# An antibody Fv and its mutants against a Sushi domain of mouse complement receptor type 2

## The starting design

The starting design was an antibody Fv whose VH and VL loops sat across a Sushi domain of mouse complement receptor type 2. Nothing was tested at the bench: all structures and effects on binding were computed predictions.

Target sequence: ILCPPPPPVRNGSHTGSFSENVPYGSTVTYTCDPSPEKGVSFTLIGEKTINCTTGSQKTGIWSGPAPYCVL

Starting design: VH: QVQLVQSGAEVKKPGASVKVSCKASGYTFTEYYMNWVRQAPRQGLEWMGMILPIVDYIRYAQKFKDRVTMTRDTSTSTVYMELSSLRSEDTAVYYCARDNPRTTEEGLDYWGQGTLVTVSS VL: DIVMTQTPLSLSVTPGQPASISCRSSESLVTKNGANQLYWYLHKPGQPPQLLIYLASNRFSGVPDRFSGSGSGTDFTLKISRVEAEDVGVYYCMQSRTDRLTFGGGTKVEIK

In silico complex, binder last:
């Protein structure tokens, strides 16, 4: 059972592949980019880590959505 | 089903302000960015800014940052865009558009019907 | 802000023939893990813009397979394998690599 590639996050990235499906049970972790504005850092809002689980249809689904990266 | 319904057309004089509304339904309003994009006659699409309602996070295009204000009302699932100090070149159709990189399909996937704002003396 | 440059400014195409539209960005649109945050829209007269391609190469739901996107980094292409009358309108690329989104200048596609 495979999940689709994890959703991207604006102003950030995750540890998984952008193009390859991910095995059941895998986890991915999101980080926000360095801020382009001096003295201000992006803040991660939401869950930093999601995992590939199963849905009711025996398909791979992510445990939750990507977080946000905001200034 | 996702629906974005905008307020009606406006006619304004130079120097006035306009406030356009965009009411969302069919999805969790607070979890998606809402963008404002305009198109003046015979011009291209121009992004004006966005708001993320869950935390009231707002970013404006550099061109508009001194004249635009975006707000939201979570109780009515409505976003507002106010443009002040109007000029004739602000005559355009103004669109709201939903954006959520947290789904499998991303980008500005649903758009409002557009609101024509005419600025004339 | 990231500048998006489209070429050509307009195309006049015989029905059934291919069309190709180029989009170039002033900065790379690729994330650390390789996703290209580049999108294509079609704006038909009298309608709101509609999303065609997301993340450079993925067709949005309901978009015919004659539309395809390709490219990476700063150079991107939208191809229409066989242009139909319903494809007329102005095509725009857009980037979301930053939280200040920018559109290309547009490419008008007409039927000859």
């Amino acid at each position: 059972i495979l999940c689709p590639p994890p959703p991207p996050v604006r102003n950030g990235s995750h540890t998984g592949s952008f193009s390859e499906n991910v095995p059941y049970g895998s986890t991915v972790t999101y980080t926000c980019d360095p801020s382009p504005e001096k003295g201000v850092s992006f803040t991660l809002i939401g869950e930093k880590t999601i995992n590939c689980t199963t849905g009711s249809q025996k398909t791979g689904i992510w445990s939750g959505p990507a977080p946000y990266c905001v200034l | 089903q996702v629906q974005l319904v905008q307020s009606g057309a406006e006619v304004k004089k130079p120097g006035a302000s306009v406030k356009v509304s965009c009411k969302a339904s069919g999805y969790t309003f607070t979890e998606y960015y809402m963008n404002w994009v305009r198109q003046a006659p015979r011009q291209g699409l121009e992004w004006m800014g966005m708001i993320l309602p869950i935390v009231d996070y707002i970013r404006y295009a550099q061109k508009f940052k001194d004249r635009v204000t975006m707000t939201r009302d979570t109780s009515t699932s409505t976003v507002y865009m106010e443009l002040s100090s109007l000029r004739s070149e602000d005559t355009a159709v103004y669109y709201c558009a939903r954006d959520n990189p947290r789904t499998t399909e991303e980008g500005l996937d649903y758009w409002g019907q557009g609101t024509l704002v005419t600025v004339s003396s | 802000d990231i500048v998006m440059t489209q070429t050509p400014l307009s195309l006049s195409v015989t029905p059934g023939q291919p069309a190709s539209i180029s989009c170039r960005s002033s900065e790379s649109l690729v994330t650390k893990n390789g996703a290209n945050q580049l999108y294509w829209y079609l704006h038909k007269p009298g309608q709101p813009p509609q999303l065609l391609i997301y993340l450079a190469s993925n067709r949005f739901s309901g978009v015919p397979d004659r539309f395809s996107g390709s490219g990476s980094g700063t150079d991107f292409t939208l191809k229409i394998s066989r242009v139909e009358a319903e494809d007329v309108g102005v095509y725009y690329c857009m980037q979301s690599r930053t939280d200040r989104l920018t559109f290309g200048g547009g490419t008008k596609v007409e039927i000859k």

Residues are numbered sequentially along each chain, not by an antibody scheme. Binder residues carry the label VH or VL.

VH covered the region around target Y68. VH L52 and VH R102 lay against that tyrosine, the backbone of VH E31 hydrogen-bonded to it, and VH Y57 rested on target V70 and L71. VH D99 formed a salt bridge with target R10, and VH E106 lay against target P8. In VL, CDR-L1 followed the target from S13 to F18, while VL R97 formed a salt bridge with target D33.

## VL R97A and VL D99A

The first mutant replaced two charged CDR-L3 residues with alanine. VL R97 had paired with target D33, and VL D99 had only grazed target R10, N11 and F42.

This mutant was a poorer predicted binder than the start, which remained the running best. Neither alanine could be placed with confidence. Lost charge complementarity was a plausible cause, but the effects of the two mutations could not be separated.

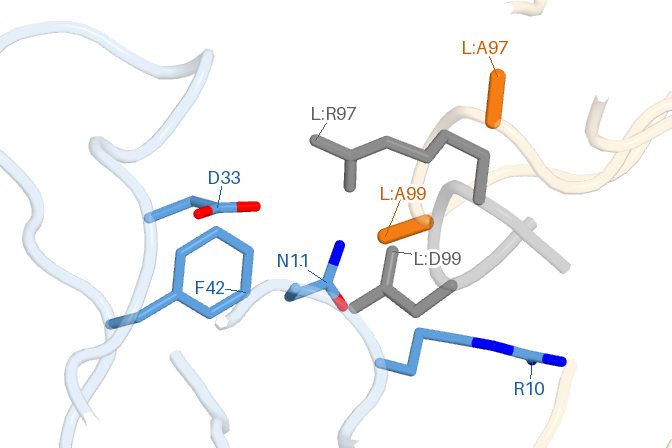
VL R97A and VL D99A with target R10, N11, D33 and F42; in the close-ups, old side chains are gray, new ones orange and target residues blue. Dashes in these pictures mark polar contacts in a single prediction; some don't hold up in repeat predictions, and the text doesn't count them.

## VH R102Q

VH R102, in CDR-H3, became glutamine. The arginine had lain against target P65, A66 and Y68, hydrogen-bonding to Y68 and the A66 backbone.

Predicted binding was about the same, and the mutation was not kept. Glutamine preserved those hydrogen bonds and also reached the backbone of target P67, although the P65 contact and the salt bridge from VL R97 to target D33 were lost. A neutral amide could apparently stand in for the charged group.

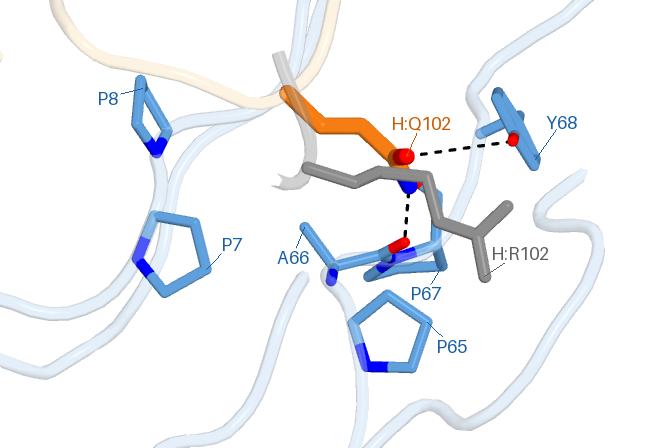
VH R102Q with target P7, P8, P65, A66, P67 and Y68.

## VH R102L

The same arginine was next changed to leucine, putting a nonpolar side chain in place of the one that had met target P65, A66 and Y68.

Predicted affinity hardly moved, so the start remained the running best. Leucine only brushed target P7 and Y68 and made none of the arginine's hydrogen bonds. Those bonds may have been worth little overall, since polar groups must give up water to form them.

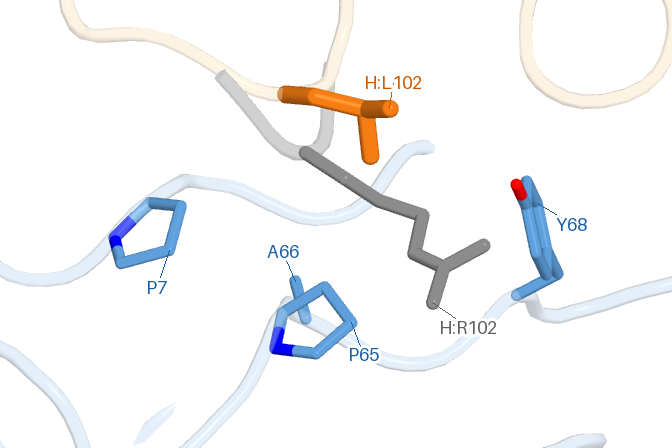
VH R102L with target P7, P65, A66 and Y68.

## VH P101I and VL A35F

This mutant placed isoleucine at VH 101 in CDR-H3 and phenylalanine at VL 35 in CDR-L1. The proline had made marginal contact with target P8, and the alanine had rested on target F18.

The modelled interface neither improved nor deteriorated, and the pair was set aside. Isoleucine reached target R10, while phenylalanine stayed on target F18. Among other shifts, VL D99 gained a salt bridge to target R10 and VL R97 lost its own to target D33. Gains and losses may have cancelled.

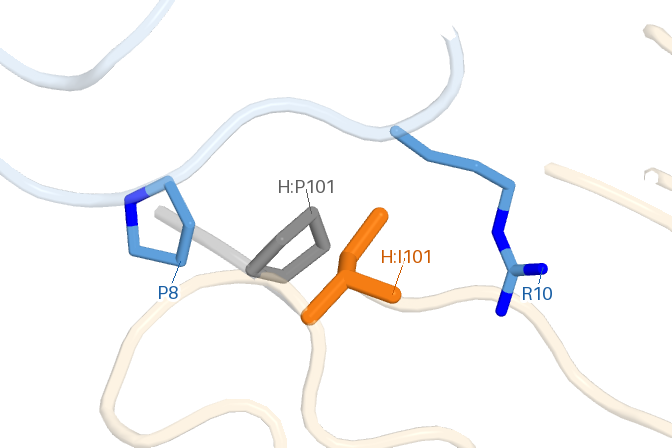
VH P101I with target P8 and R10.

## VL Q37F

VL Q37, a CDR-L1 residue in only faint contact with target P8 and V9, became phenylalanine.

Predicted binding was stronger, and this mutant became the running best. The ring settled against target P8, V9 and R10. Proline, valine and the aliphatic stem of arginine offer nonpolar surface, which probably suited an aromatic ring better than a polar amide.

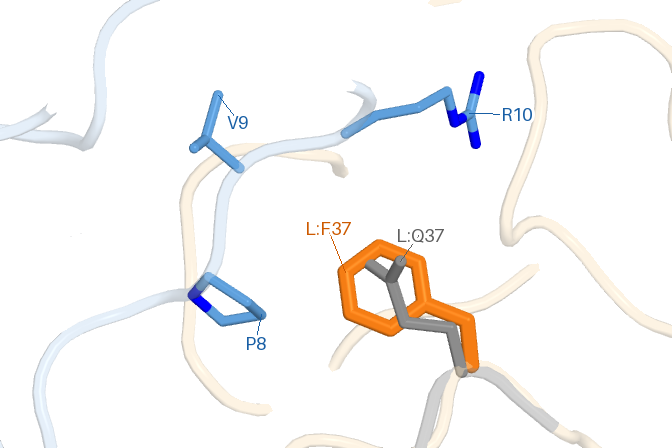
VL Q37F with target P8, V9 and R10.

## VH L52W and VH V55W

With VL Q37F in place, two CDR-H2 residues became tryptophan. VH L52 had lain against target Y68, and VH V55 had just reached target I45.

Predicted affinity fell, and neither mutation was carried forward. VH W52 contacted target I45, Y68 and V70, and VH W55 also met I45. However, VH I54 lost contact with target Y68, and VL D99 lost a hydrogen bond to target N11. The bulky rings may have disturbed the surrounding fit, though neither could be blamed alone.

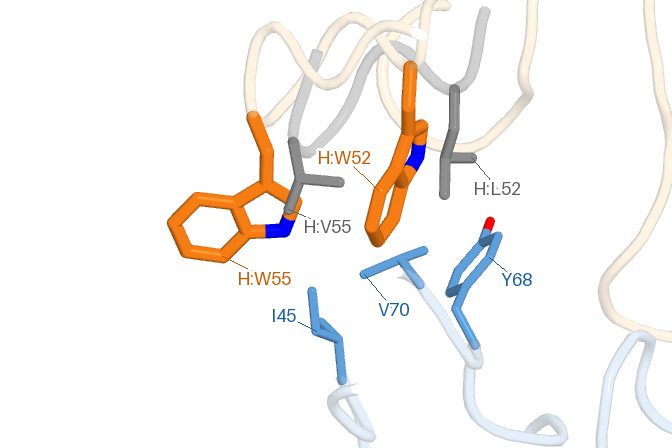
VH L52W and VH V55W with target I45, Y68 and V70.

## VH T104Q

In CDR-H3, glutamine replaced VH T104, which had rested against target P7.

The mutant was about as good a predicted binder as the running best and was not adopted. The longer side chain reached target P4 and hydrogen-bonded to the backbone of target P5, while VL N33 lost a hydrogen bond to target H14. This looked like an exchange of contacts of similar worth.

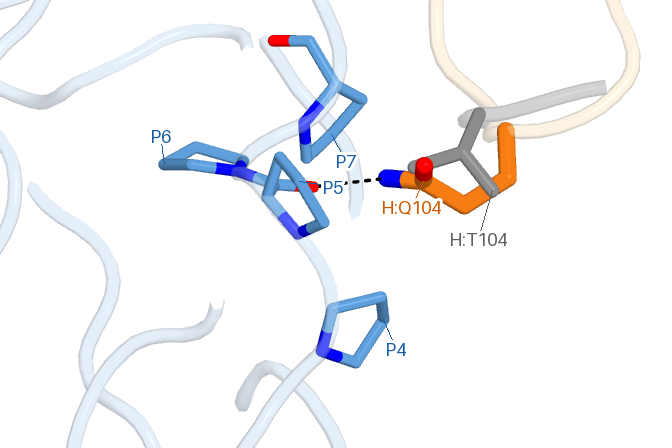
VH T104Q with target P4, P5, P6 and P7.

## VH P101I

VH P101I was now made without VL A35F. In the running best, this proline lay against target Y68.

There was no clear change in predicted binding, and proline stayed. Isoleucine kept the contact with target Y68 and added one with target R10. As in the earlier pair, extra hydrophobic bulk here seemed to be tolerated without paying off.

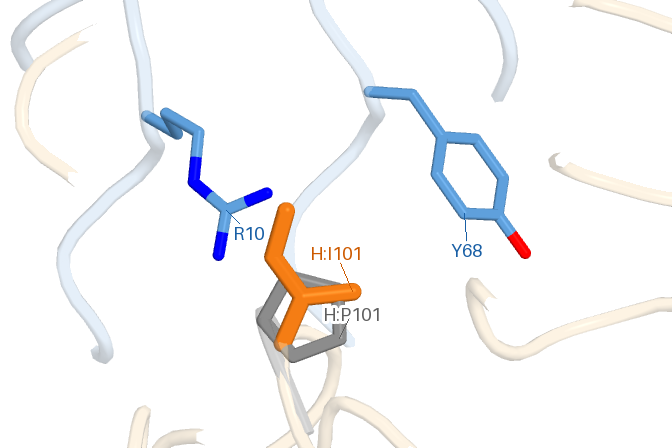
VH P101I with target R10 and Y68.

## VH E106Q

VH E106, the CDR-H3 glutamate lying against target P8, became glutamine, which has nearly the same shape but no charge.

Predicted affinity rose, and VH E106Q joined VL Q37F in the running best. Glutamine stayed against target P8 and added a hydrogen bond to its backbone. An amide can donate a hydrogen bond to a backbone carbonyl, which a carboxylate cannot, and it costs less to remove from water. Either property could have explained the gain. VL A35 also came into contact with target P8.

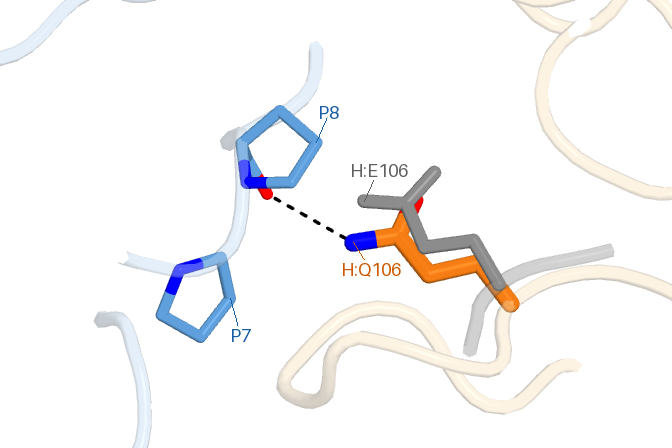
VH E106Q with target P7 and P8.

## VH R102Q and VH T103G

Neighbouring CDR-H3 residues became glutamine and glycine. VH R102 had contacted target P65 and hydrogen-bonded to target A66 and Y68, whereas VH T103 had only skimmed target P7.

The pair was expected neither to help nor to hurt, and the running best stood. Glutamine reproduced much of the arginine's packing and hydrogen bonding, and glycine remained at the fringe of target P7. This again suggested that VH 102 did not need a positive charge.

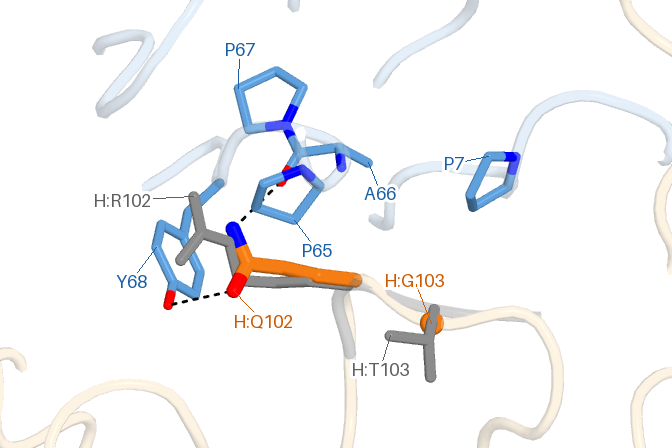
VH R102Q and VH T103G with target P7, P65, A66, P67 and Y68.

## VL N33S and VL S96H

Serine replaced VL N33 in CDR-L1, and histidine replaced VL S96 in CDR-L3. The asparagine had touched target S13 and H14 and hydrogen-bonded to the target backbone at H14 and G16. VL S96 had bonded to target R10 through its own backbone.

Predicted binding stayed level, and both mutations were dropped. The new serine kept the bond to target H14 and made a backbone-to-backbone bond with target F18. Histidine lay against target R10 and hydrogen-bonded to it. Both sites appeared to accept an alternative polar arrangement, at least in combination.

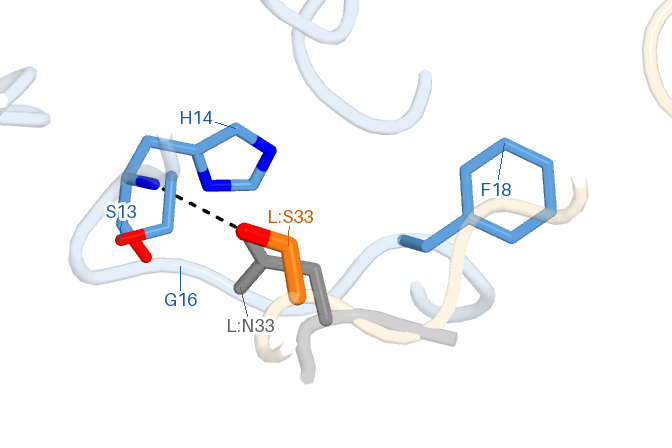
VL N33S with target S13, H14, G16 and F18.

## VH R59P

VH R59, in CDR-H2, had formed a salt bridge with target E37 and was changed to proline.

Predicted affinity was essentially unchanged, and the arginine was retained. Proline made no consistent contact with the target, while VH V55 gained contact with target I45 and VH T104 with target P4. The salt bridge may have contributed little, or these shifts may have offset its loss.

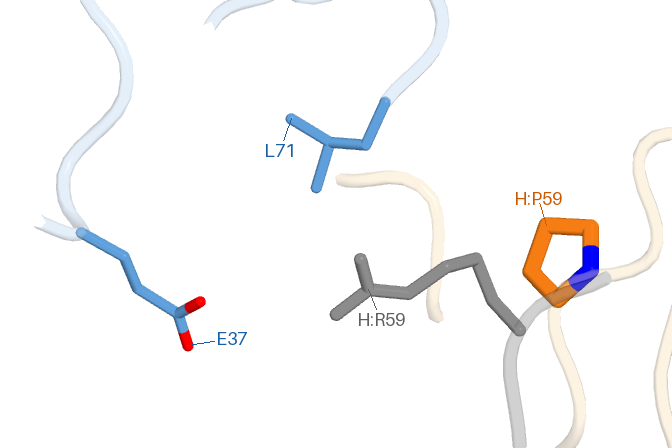
VH R59P with target E37 and L71.

## VH Y32F

This mutation removed the hydroxyl from VH Y32, a CDR-H1 residue in glancing contact with target Y68.

The modelled interface was no better or worse, so the running best did not change. Phenylalanine had no lasting contact with the target, suggesting that the hydroxyl had done little at the interface.

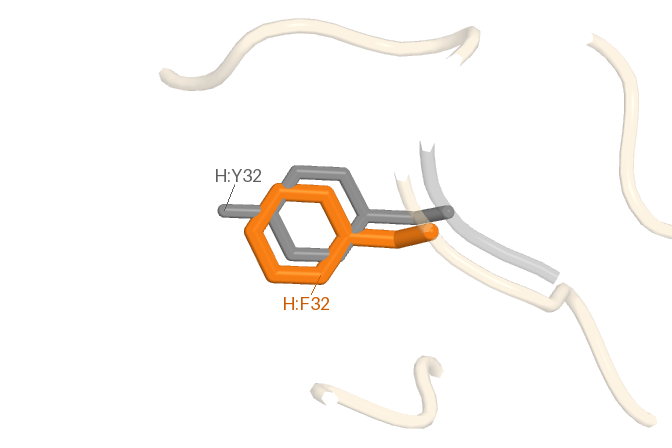
VH Y32F, with no target residue close enough to be drawn.

## VH L52Y

VH L52, the CDR-H2 leucine resting on target Y68, was changed on its own to tyrosine.

Predicted binding was far weaker, and the mutation was rejected. The new ring contacted target Y68 and hydrogen-bonded to it, but VH R102 lost its bond to that residue and VL D99 lost its salt bridge to target R10. The lost VH R102 bond was unlikely to be the whole cause, since VH R102L had been tolerated. Together with the tryptophan pair, the result suggested that a large aromatic at VH 52 upset the seating of the Fv.

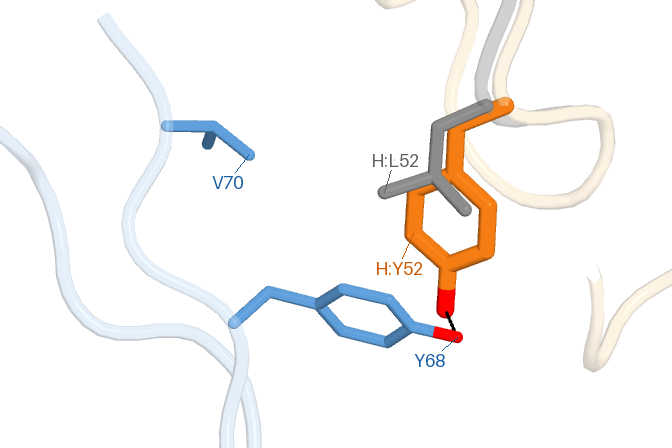
VH L52Y with target Y68 and V70.

## VH P101T and VH T104Q

In CDR-H3, threonine replaced VH P101 and glutamine replaced VH T104. The proline had lain against target Y68, while VH T104 had by now only light contact with target P5 and P7.

The modelled interface improved, and this mutant became the running best. VH Q104 again met target P4 and hydrogen-bonded to the P5 backbone. VH T101 only grazed target P8, R10, A66 and Y68, so the contacts did not fully explain the gain. Removing proline may have let the loop settle more favorably. Neither mutation could take sole credit: VH T104Q had been neutral on an earlier background, and VH P101T was never tried alone.

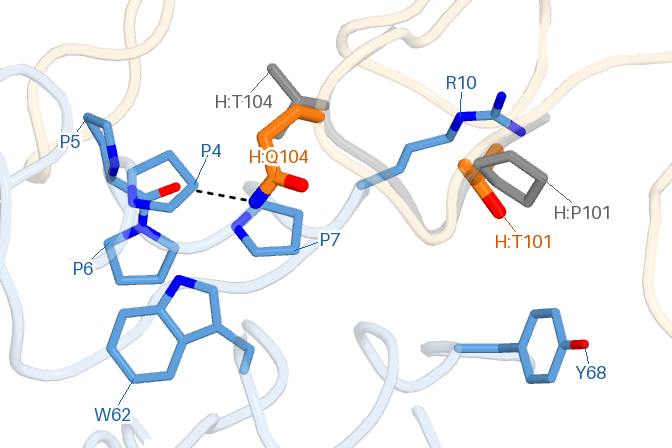
VH P101T and VH T104Q with target P4, P5, P6, P7, R10, W62 and Y68.

## The final design

The best design overall carried VL Q37F, VH P101T, VH T104Q and VH E106Q. It was a far better predicted binder than the start, and its interface was modelled with moderate confidence.

Final design: VH: QVQLVQSGAEVKKPGASVKVSCKASGYTFTEYYMNWVRQAPRQGLEWMGMILPIVDYIRYAQKFKDRVTMTRDTSTSTVYMELSSLRSEDTAVYYCARDNTRTQEQGLDYWGQGTLVTVSS VL: DIVMTQTPLSLSVTPGQPASISCRSSESLVTKNGANFLYWYLHKPGQPPQLLIYLASNRFSGVPDRFSGSGSGTDFTLKISRVEAEDVGVYYCMQSRTDRLTFGGGTKVEIK

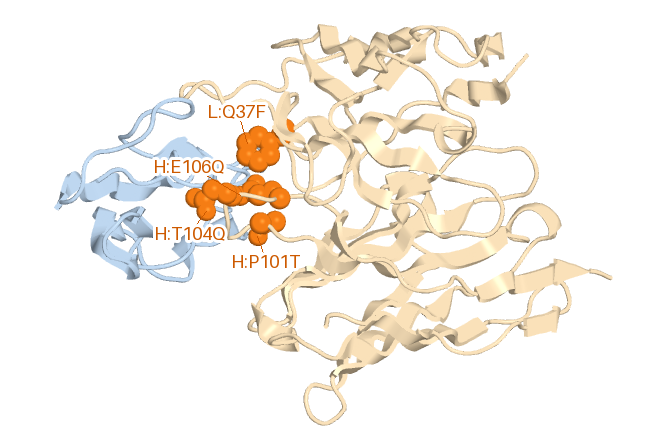
The whole final complex, with the target pale blue, the binder pale orange and the side chains that differ from the start as orange spheres.

## What this target wants from a binder

The predictions favored a close fit to the target's proline-rich stretch from P4 to R10. The clearest preferences were an aromatic ring at VL 37, against target P8, V9 and R10, and a neutral amide at VH 106, bonding to the target backbone at P8. Glutamine at VH 104 was favored in combination with threonine at VH 101.

Around that stretch, the modelled interface rested on acidic VH D99 and VL D99 at target R10, basic VL R97 at target D33, and a small polar residue at VL 33 along the backbone near target H14. VH L52 covered target Y68, and aromatic VH Y57 covered target V70 and L71. VH 102 accepted arginine, glutamine or leucine despite its extensive contacts, and the mutations tried at VH 32 and VH 59 mattered little.

The predictions argued against stripping both charges from VL 97 and VL 99 together, and most strongly against a large aromatic at VH 52, where they favored the more compact leucine.